# Designing a minibinder against a Ruminococcus AraC family regulator

The target is an AraC family transcriptional regulator from Ruminococcus.

Target sequence: MFSGKDPENSLNAKENTMKIGVIGHNYTHGADFVMDYPKGPGCYLFLLVKSPARFLLNGKKLRLEKNTILFFTPHTACRYAAENGTYTDDWFYCNMTPEEELALRNEGMPFDTPMQTQNAAELSELIRKMAYEHYSAELMHSEIEHQYANILFMKIRREYTAGDHHSTLQLRDNNQQLTYLRMRIYQTPEQFGTVDSMLNFVSMSRSGLQHLYKKTFGVTVMTDVTCAKMQRAKELLSSTRLTVGEIAEQCGYGCTYSFLRQFKKNCGSTPSDFRKQGRVQVRMATSA

Starting minibinder: MEEEALERLAELIRKAEDPRDVHPAYREFPDKEAALELLRRLAEEEGNEFAAQLYEWFESLRQ

Predicted complex (target, then binder):
Amino acid sequence: MFSGKDPENSLNAKENTMKIGVIGHNYTHGADFVMDYPKGPGCYLFLLVKSPARFLLNGKKLRLEKNTILFFTPHTACRYAAENGTYTDDWFYCNMTPEEELALRNEGMPFDTPMQTQNAAELSELIRKMAYEHYSAELMHSEIEHQYANILFMKIRREYTAGDHHSTLQLRDNNQQLTYLRMRIYQTPEQFGTVDSMLNFVSMSRSGLQHLYKKTFGVTVMTDVTCAKMQRAKELLSSTRLTVGEIAEQCGYGCTYSFLRQFKKNCGSTPSDFRKQGRVQVRMATSA
Amino acid sequence: MEEEALERLAELIRKAEDPRDVHPAYREFPDKEAALELLRRLAEEEGNEFAAQLYEWFESLRQ
């Protein structure tokens, strides 16, 4: 019996007509480089500009620092050149329907508007991956390229919509630190016995951490630590022959008694009873 | 006059260091069919990689 069932999603939930065209990663030119589209490029043109550049955009002169994103619509008149010395960018043509453009605009994608990015290396790596798939004959290369492009656009939209306020920029940095801390909590929960032990991973006060963590994730940081420890305990109960006391120690409990109370409270059964069921349940804490 | 314009486009393509050097000239070229055929021939007969990439892209825009 052939068992090659493909677990594809049932139907294409939306038709995607966006097409990535010619694409370049780390194109470097000398000081005499000039690109001139007096009637627009005739398709969409994405740039990640990696060197200082002079731009003329719909008649407006701009001097742009490195790490600037520009996404031109087909009719946007533009001219760009090196500011000093060499000019380097990542770039691609693409095409989309006017309805797709409008949807991206409504989702916060900046068209014809320069945006300096704090994530240029990450965005450039995505473009490099897109270029590899674009010129590849490997299975699913077009689909994979498209997914990298979607990720690229989502990261740009996230950064652009957050970039209007100084407090918003600080909040983004805090969110990254808090997200990294949360990841570490679920990876090695035994290392996090107190809020003080977490302050080495963030640039915030104790009260700042507790407040912003709950605001960001909807649960307290200690609730996540408990959840991560219970998750690890369930995994050890199901996948090893360790004693309950040994598991308590590996989850960072100073005594087995505290572990037993917390496991029963959080999981609804004793560790021994959980092991007898032979199941592993893994969850992240969620907001209430 | 069209033959002279095609030769100028061909020289632009041969000298290009970036496919984007070609795109504005193609966009302004009156006879798109002739320009596409030129791109195809430069790709196939001379091995010009930029012409190959641009031919595939511009052909896809027409369809």

All structures and binding effects described here come from computation, not experiment.

## Variant 1: R20→K

R20→K sharply decreases predicted affinity. In the starting design, this helix 2 arginine lies against the target's M35, W91 and Y93 and forms a salt bridge with its D89. With lysine, the binder cannot be placed reliably. Charge alone seems insufficient: lysine lacks the flat guanidinium group that suits both aromatic rings and carboxylates.

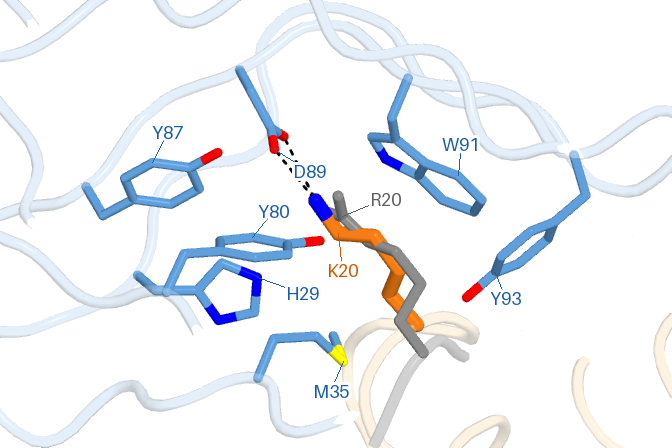
R20→K near target M35, D89, W91 and Y93, with the old side chain gray, the new one orange and target residues blue. The close-ups each come from a single predicted structure, whose polar contacts are dashed; a bond that most other predictions lack is treated as absent in the text.

## Variant 2: D18→M and L54→I

With D18→M and L54→I, the modelled interaction gets much weaker. The binder's loop residue D18 rests against target Y27 and H29 and hydrogen-bonds to the histidine, while L54 in helix 4 only grazes target V22. The variant has no dependable binding geometry. Methionine is a poor substitute as a hydrogen-bond partner, but the effects of the two changes cannot be separated.

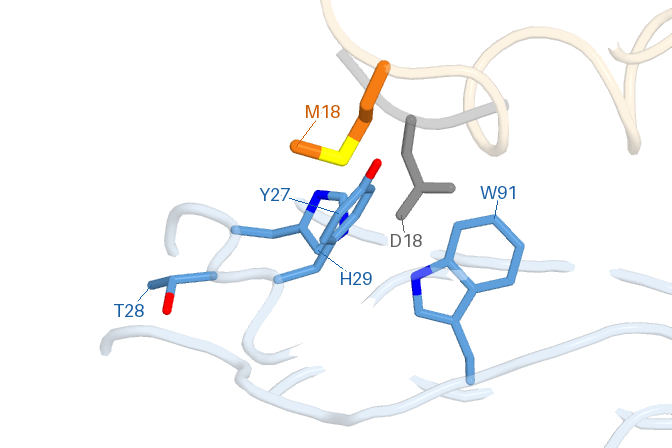
D18→M beside target Y27, H29 and W91.

## Variant 3: D21→E

Predicted binding is improved by D21→E. Both side chains at this helix 2 position merely brush target M35, so the contacts do not explain the gain. Glutamate's greater preference for helices may contribute. This variant replaces the starting design as the incumbent, the best so far.

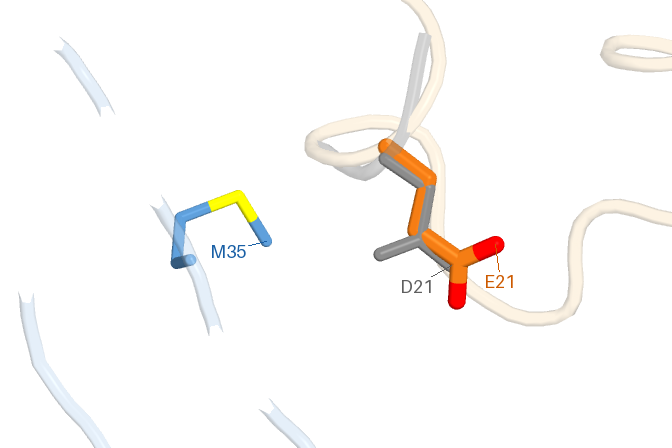
D21→E next to target M35.

## Variant 4: R20→Y, L54→I and W57→I

Combining R20→Y, L54→I and W57→I greatly reduces predicted binding, and the complex becomes uncertain. Tyrosine cannot reproduce R20's salt bridge to target D89. In helix 4, isoleucine is far smaller than W57, which covers target G21, V22, C43, Y93 and C94. Either loss could matter more than the change at peripheral position 54.

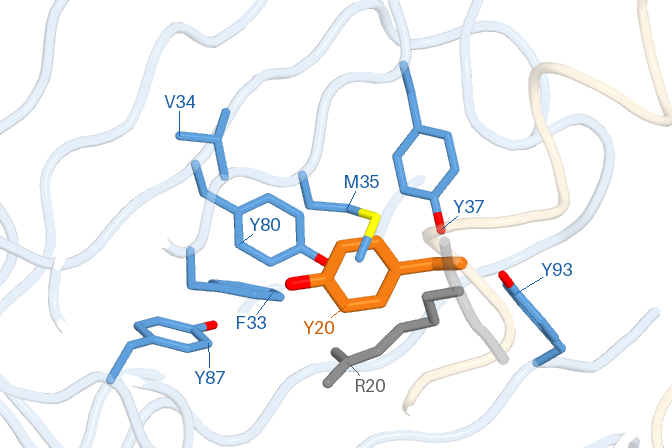
R20→Y, laid onto the incumbent's pose, near target M35, Y37, Y80 and Y93.

## Variant 5: Q53→L

Q53→L leaves predicted affinity essentially unchanged. Glutamine and leucine at this helix 4 position both contact target V22 and Y135, suggesting that the amide is dispensable and that extra hydrophobicity adds little. The incumbent keeps Q53.

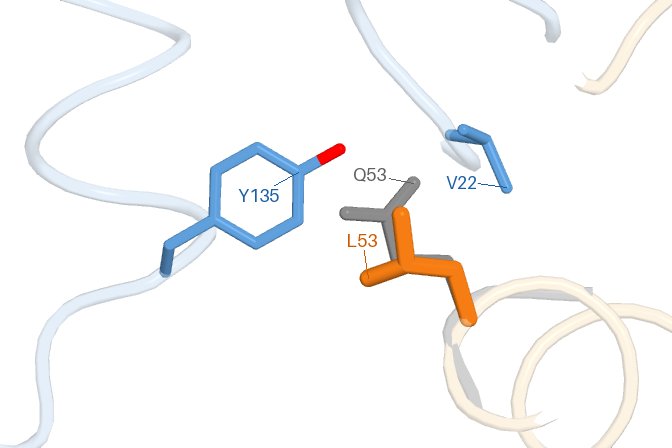
Q53→L beside target V22 and Y135.

## Variant 6: W57→L

The modelled interaction gets far weaker with W57→L. Leucine retains target V22 and Y93 but loses G21, C43 and C94. Binder P19 also loses target Y27, and new contacts from binder H23 and L61 do not compensate. The broad indole probably covers this strand surface, where glycine leaves room, in a way that a smaller branched side chain cannot.

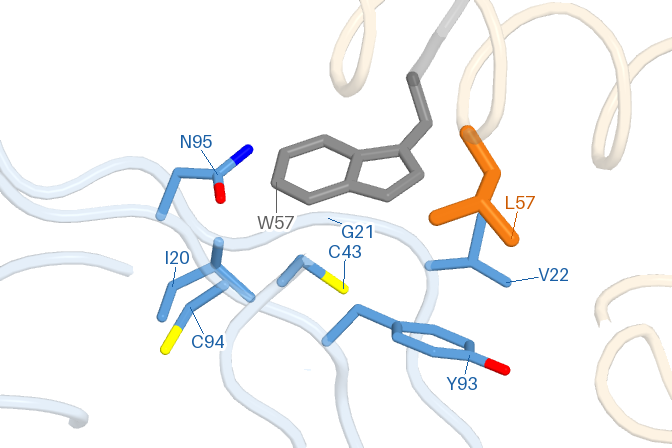
W57→L against target G21, V22, C43, Y93 and C94.

## Variant 7: E17→D, P19→H and R27→I

Predicted affinity falls steeply with E17→D, P19→H and R27→I, and no reliable placement emerges. The binder's loop residue E17 only skims the target, but P19, early in helix 2, nestles against target V22, Y27 and W91. Histidine may be too large and polar there. Isoleucine also lacks the side-chain donors of binder R27, which hydrogen-bonds to the backbone of target G40. No single change can be blamed.

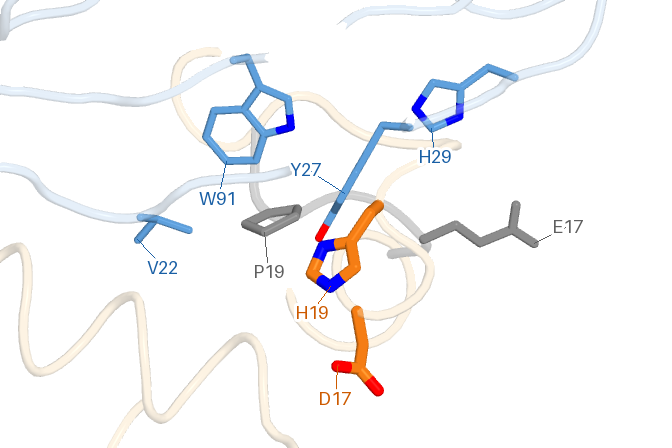
P19→H and E17→D, laid onto the incumbent's pose, near target V22, Y27, H29 and W91.

## Variant 8: R20→N

R20→N greatly reduces predicted binding and leaves the binder's position unresolved. The incumbent's arginine hydrogen-bonds to target Y80, besides pairing with D89 and lying against M35, W91 and Y93. Asparagine is short and neutral. Together with the lysine result, this suggests that the site needs arginine's reach, shape and charge at once.

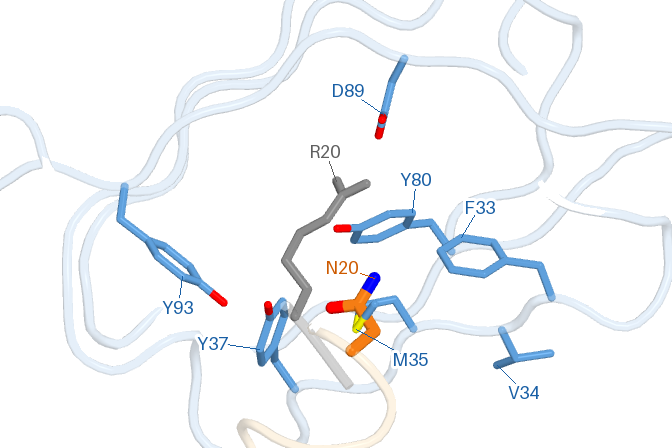
R20→N, laid onto the incumbent's pose, near target M35, Y80, D89 and Y93.

## Variant 9: E17→R and H23→Q

Predicted affinity increases with E17→R and H23→Q. Where E17 made only glancing contact with target Y27 and H29, arginine forms a salt bridge with target D32. In helix 2, Q23 preserves histidine's contact with target Y93 and its hydrogen bond to the P41 backbone, and adds Y37. Binder R27 also engages target K39. The new charge pair is a plausible contributor, though neither change is tested alone. Both enter the incumbent.

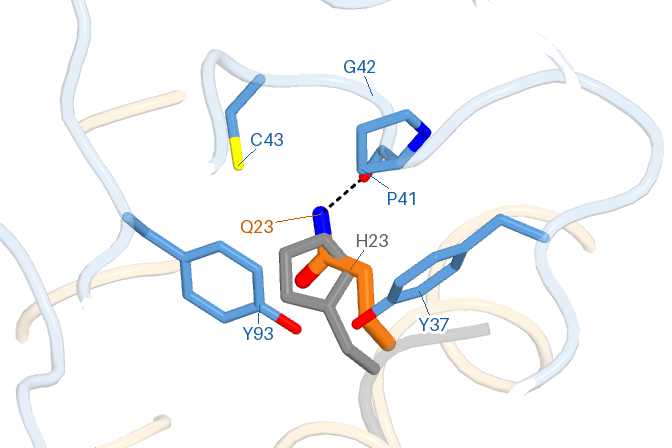
H23→Q among target Y37, P41 and Y93.

## Variant 10: E21→Y and R27→Y

E21→Y with R27→Y makes the modelled interaction weaker. Tyrosine at binder position 21 keeps glutamate's contact with target F33 and adds M35. At binder position 27, tyrosine still touches target G42 but gives up arginine's hydrogen bonds to the K39 and G40 backbone. Those losses may outweigh the added packing, although contacts also shift at binder P19 and Q23. The incumbent stands.

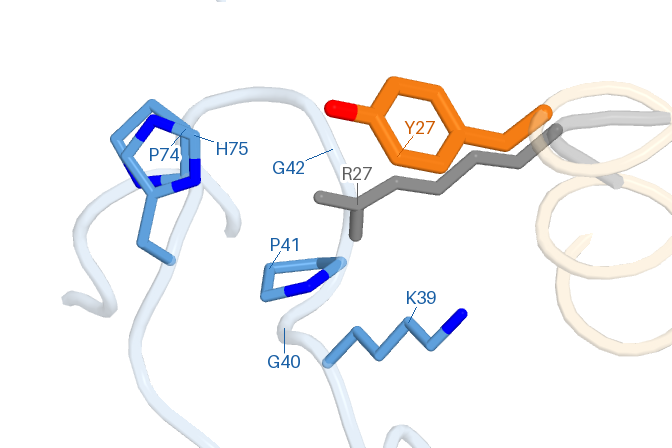
R27→Y beside target K39, G40, P41 and G42.

## Variant 11: L9→M

Predicted binding is about the same after L9→M. Neither residue at this helix 1 position touches the target consistently. Binder Q23 loses target Y37 and binder S60 loses target K19, with no evident cost. L9 stays.

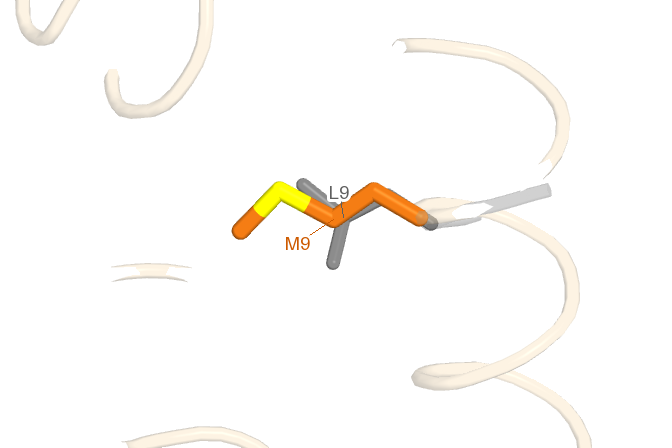
L9→M, with no target residue close enough to draw.

## Variant 12: D18→N, R20→K and E21→H

Together, D18→N, R20→K and E21→H cause a large decrease in predicted affinity, with no trustworthy model of the complex. The changes remove the charge from D18, the partner of target H29, alter the residue touching target F33, and replace the arginine paired with target D89. R20→K was severely damaging alone, so this result says little about the other two.

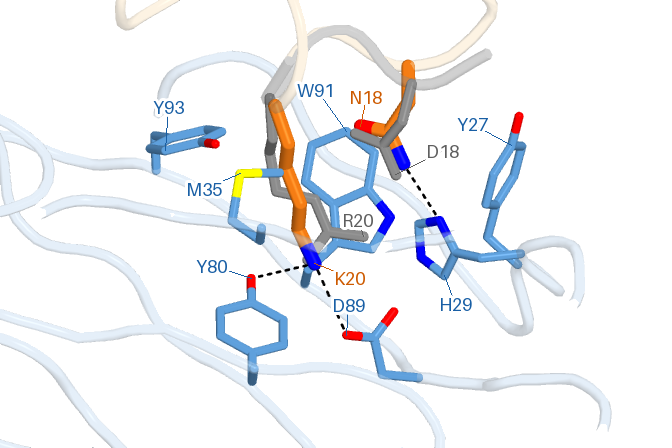
R20→K and D18→N near target Y27, H29, D89, W91 and Y93.

## Variant 13: Q23→H, P24→M and L54→I

The modelled interaction gets stronger with Q23→H, P24→M and L54→I. The restored histidine keeps the hydrogen bond to the target's P41 backbone and adds bonds to its Y37 and Y93. M24 exchanges proline's contact with target Y37 for M35 and D36, and may also regularize helix 2. I54 stays at the margin, brushing target V22 and Y93. The gain comes despite binder R20 and R27 losing some hydrogen bonds, and cannot be assigned to one change.

All three join the incumbent. The tolerance of I54 here points to D18→M as the likelier cause of the loss in variant 2.

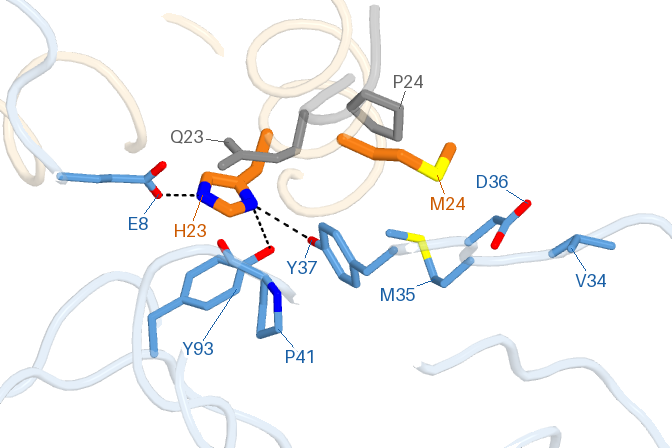
Q23→H and P24→M near target M35, D36, Y37, P41 and Y93.

## Variant 14: E2→L and R27→W

E2→L and R27→W make little difference to predicted binding. Binder position 2 has no lasting target contact with either residue. W27 retains arginine's hydrogen bond to the target's G40 backbone and its contact with P41, and adds G42. This suggests that the bond matters more than a positive charge. Neither change is carried forward.

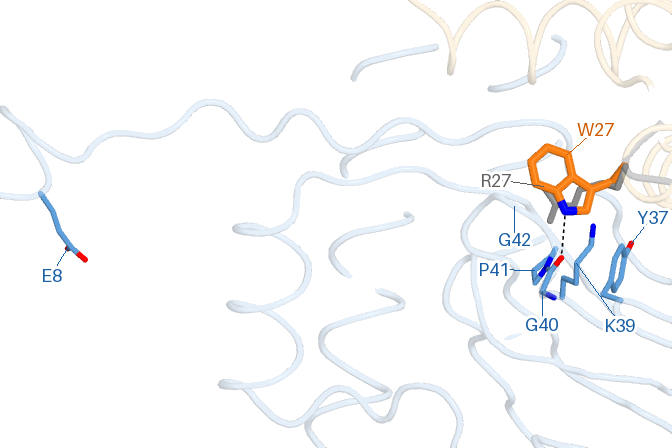
R27→W beside target G40, P41 and G42.

## Variant 15: K32→R

K32→R decreases predicted affinity, although neither residue at this helix 3 position makes steady target contact. Elsewhere, binder D18 and E21 lose target F33, W57 loses target V22, and I54 settles against target Y93. An indirect shift is possible, but the contacts give no clear cause. K32 stays.

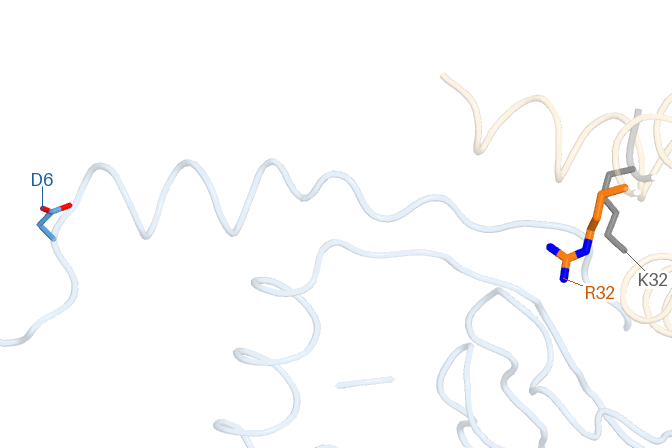
K32→R near target D6.

## The final design

Variant 13 is the best overall, carrying E17→R, D21→E, P24→M and L54→I relative to the start. Its predicted binding is greatly improved, and its interface is modelled with confidence.

Final minibinder: MEEEALERLAELIRKARDPREVHMAYREFPDKEAALELLRRLAEEEGNEFAAQIYEWFESLRQ

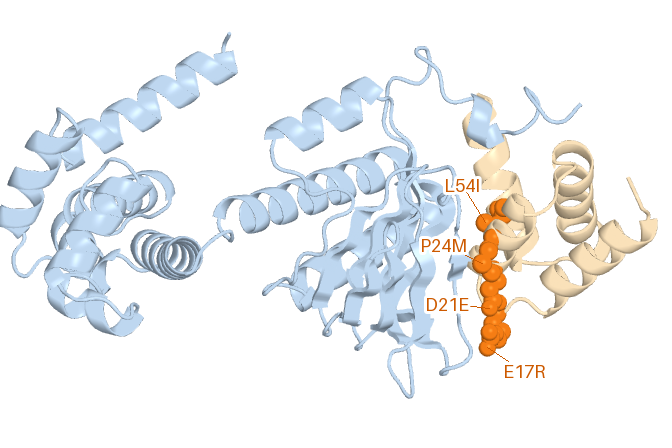
The final complex, with the target pale blue, the binder pale orange and side chains that differ from the start as orange spheres.

## What this target wants

The predictions favor two binder anchors: arginine at 20, pairing with target D89 beside M35, W91 and Y93, and tryptophan at 57, spanning target G21, V22, C43, Y93 and C94.

Evidence for the surrounding positions comes mostly from combined changes. It supports aspartate at 18 for target H29, compact proline at 19 against target V22, Y27 and W91, and arginine at 17 for target D32. Along helix 2, the favored design has histidine at 23 between the target's Y37 and Y93, methionine at 24 against its M35, and a residue at 27 that hydrogen-bonds to its G40 backbone. Glutamate outperforms aspartate at 21, while 53 accepts glutamine or leucine.

The predictions argue against replacing R20, even with lysine, against shrinking W57, and against assuming that a conservative change outside the interface, such as K32→R, costs nothing.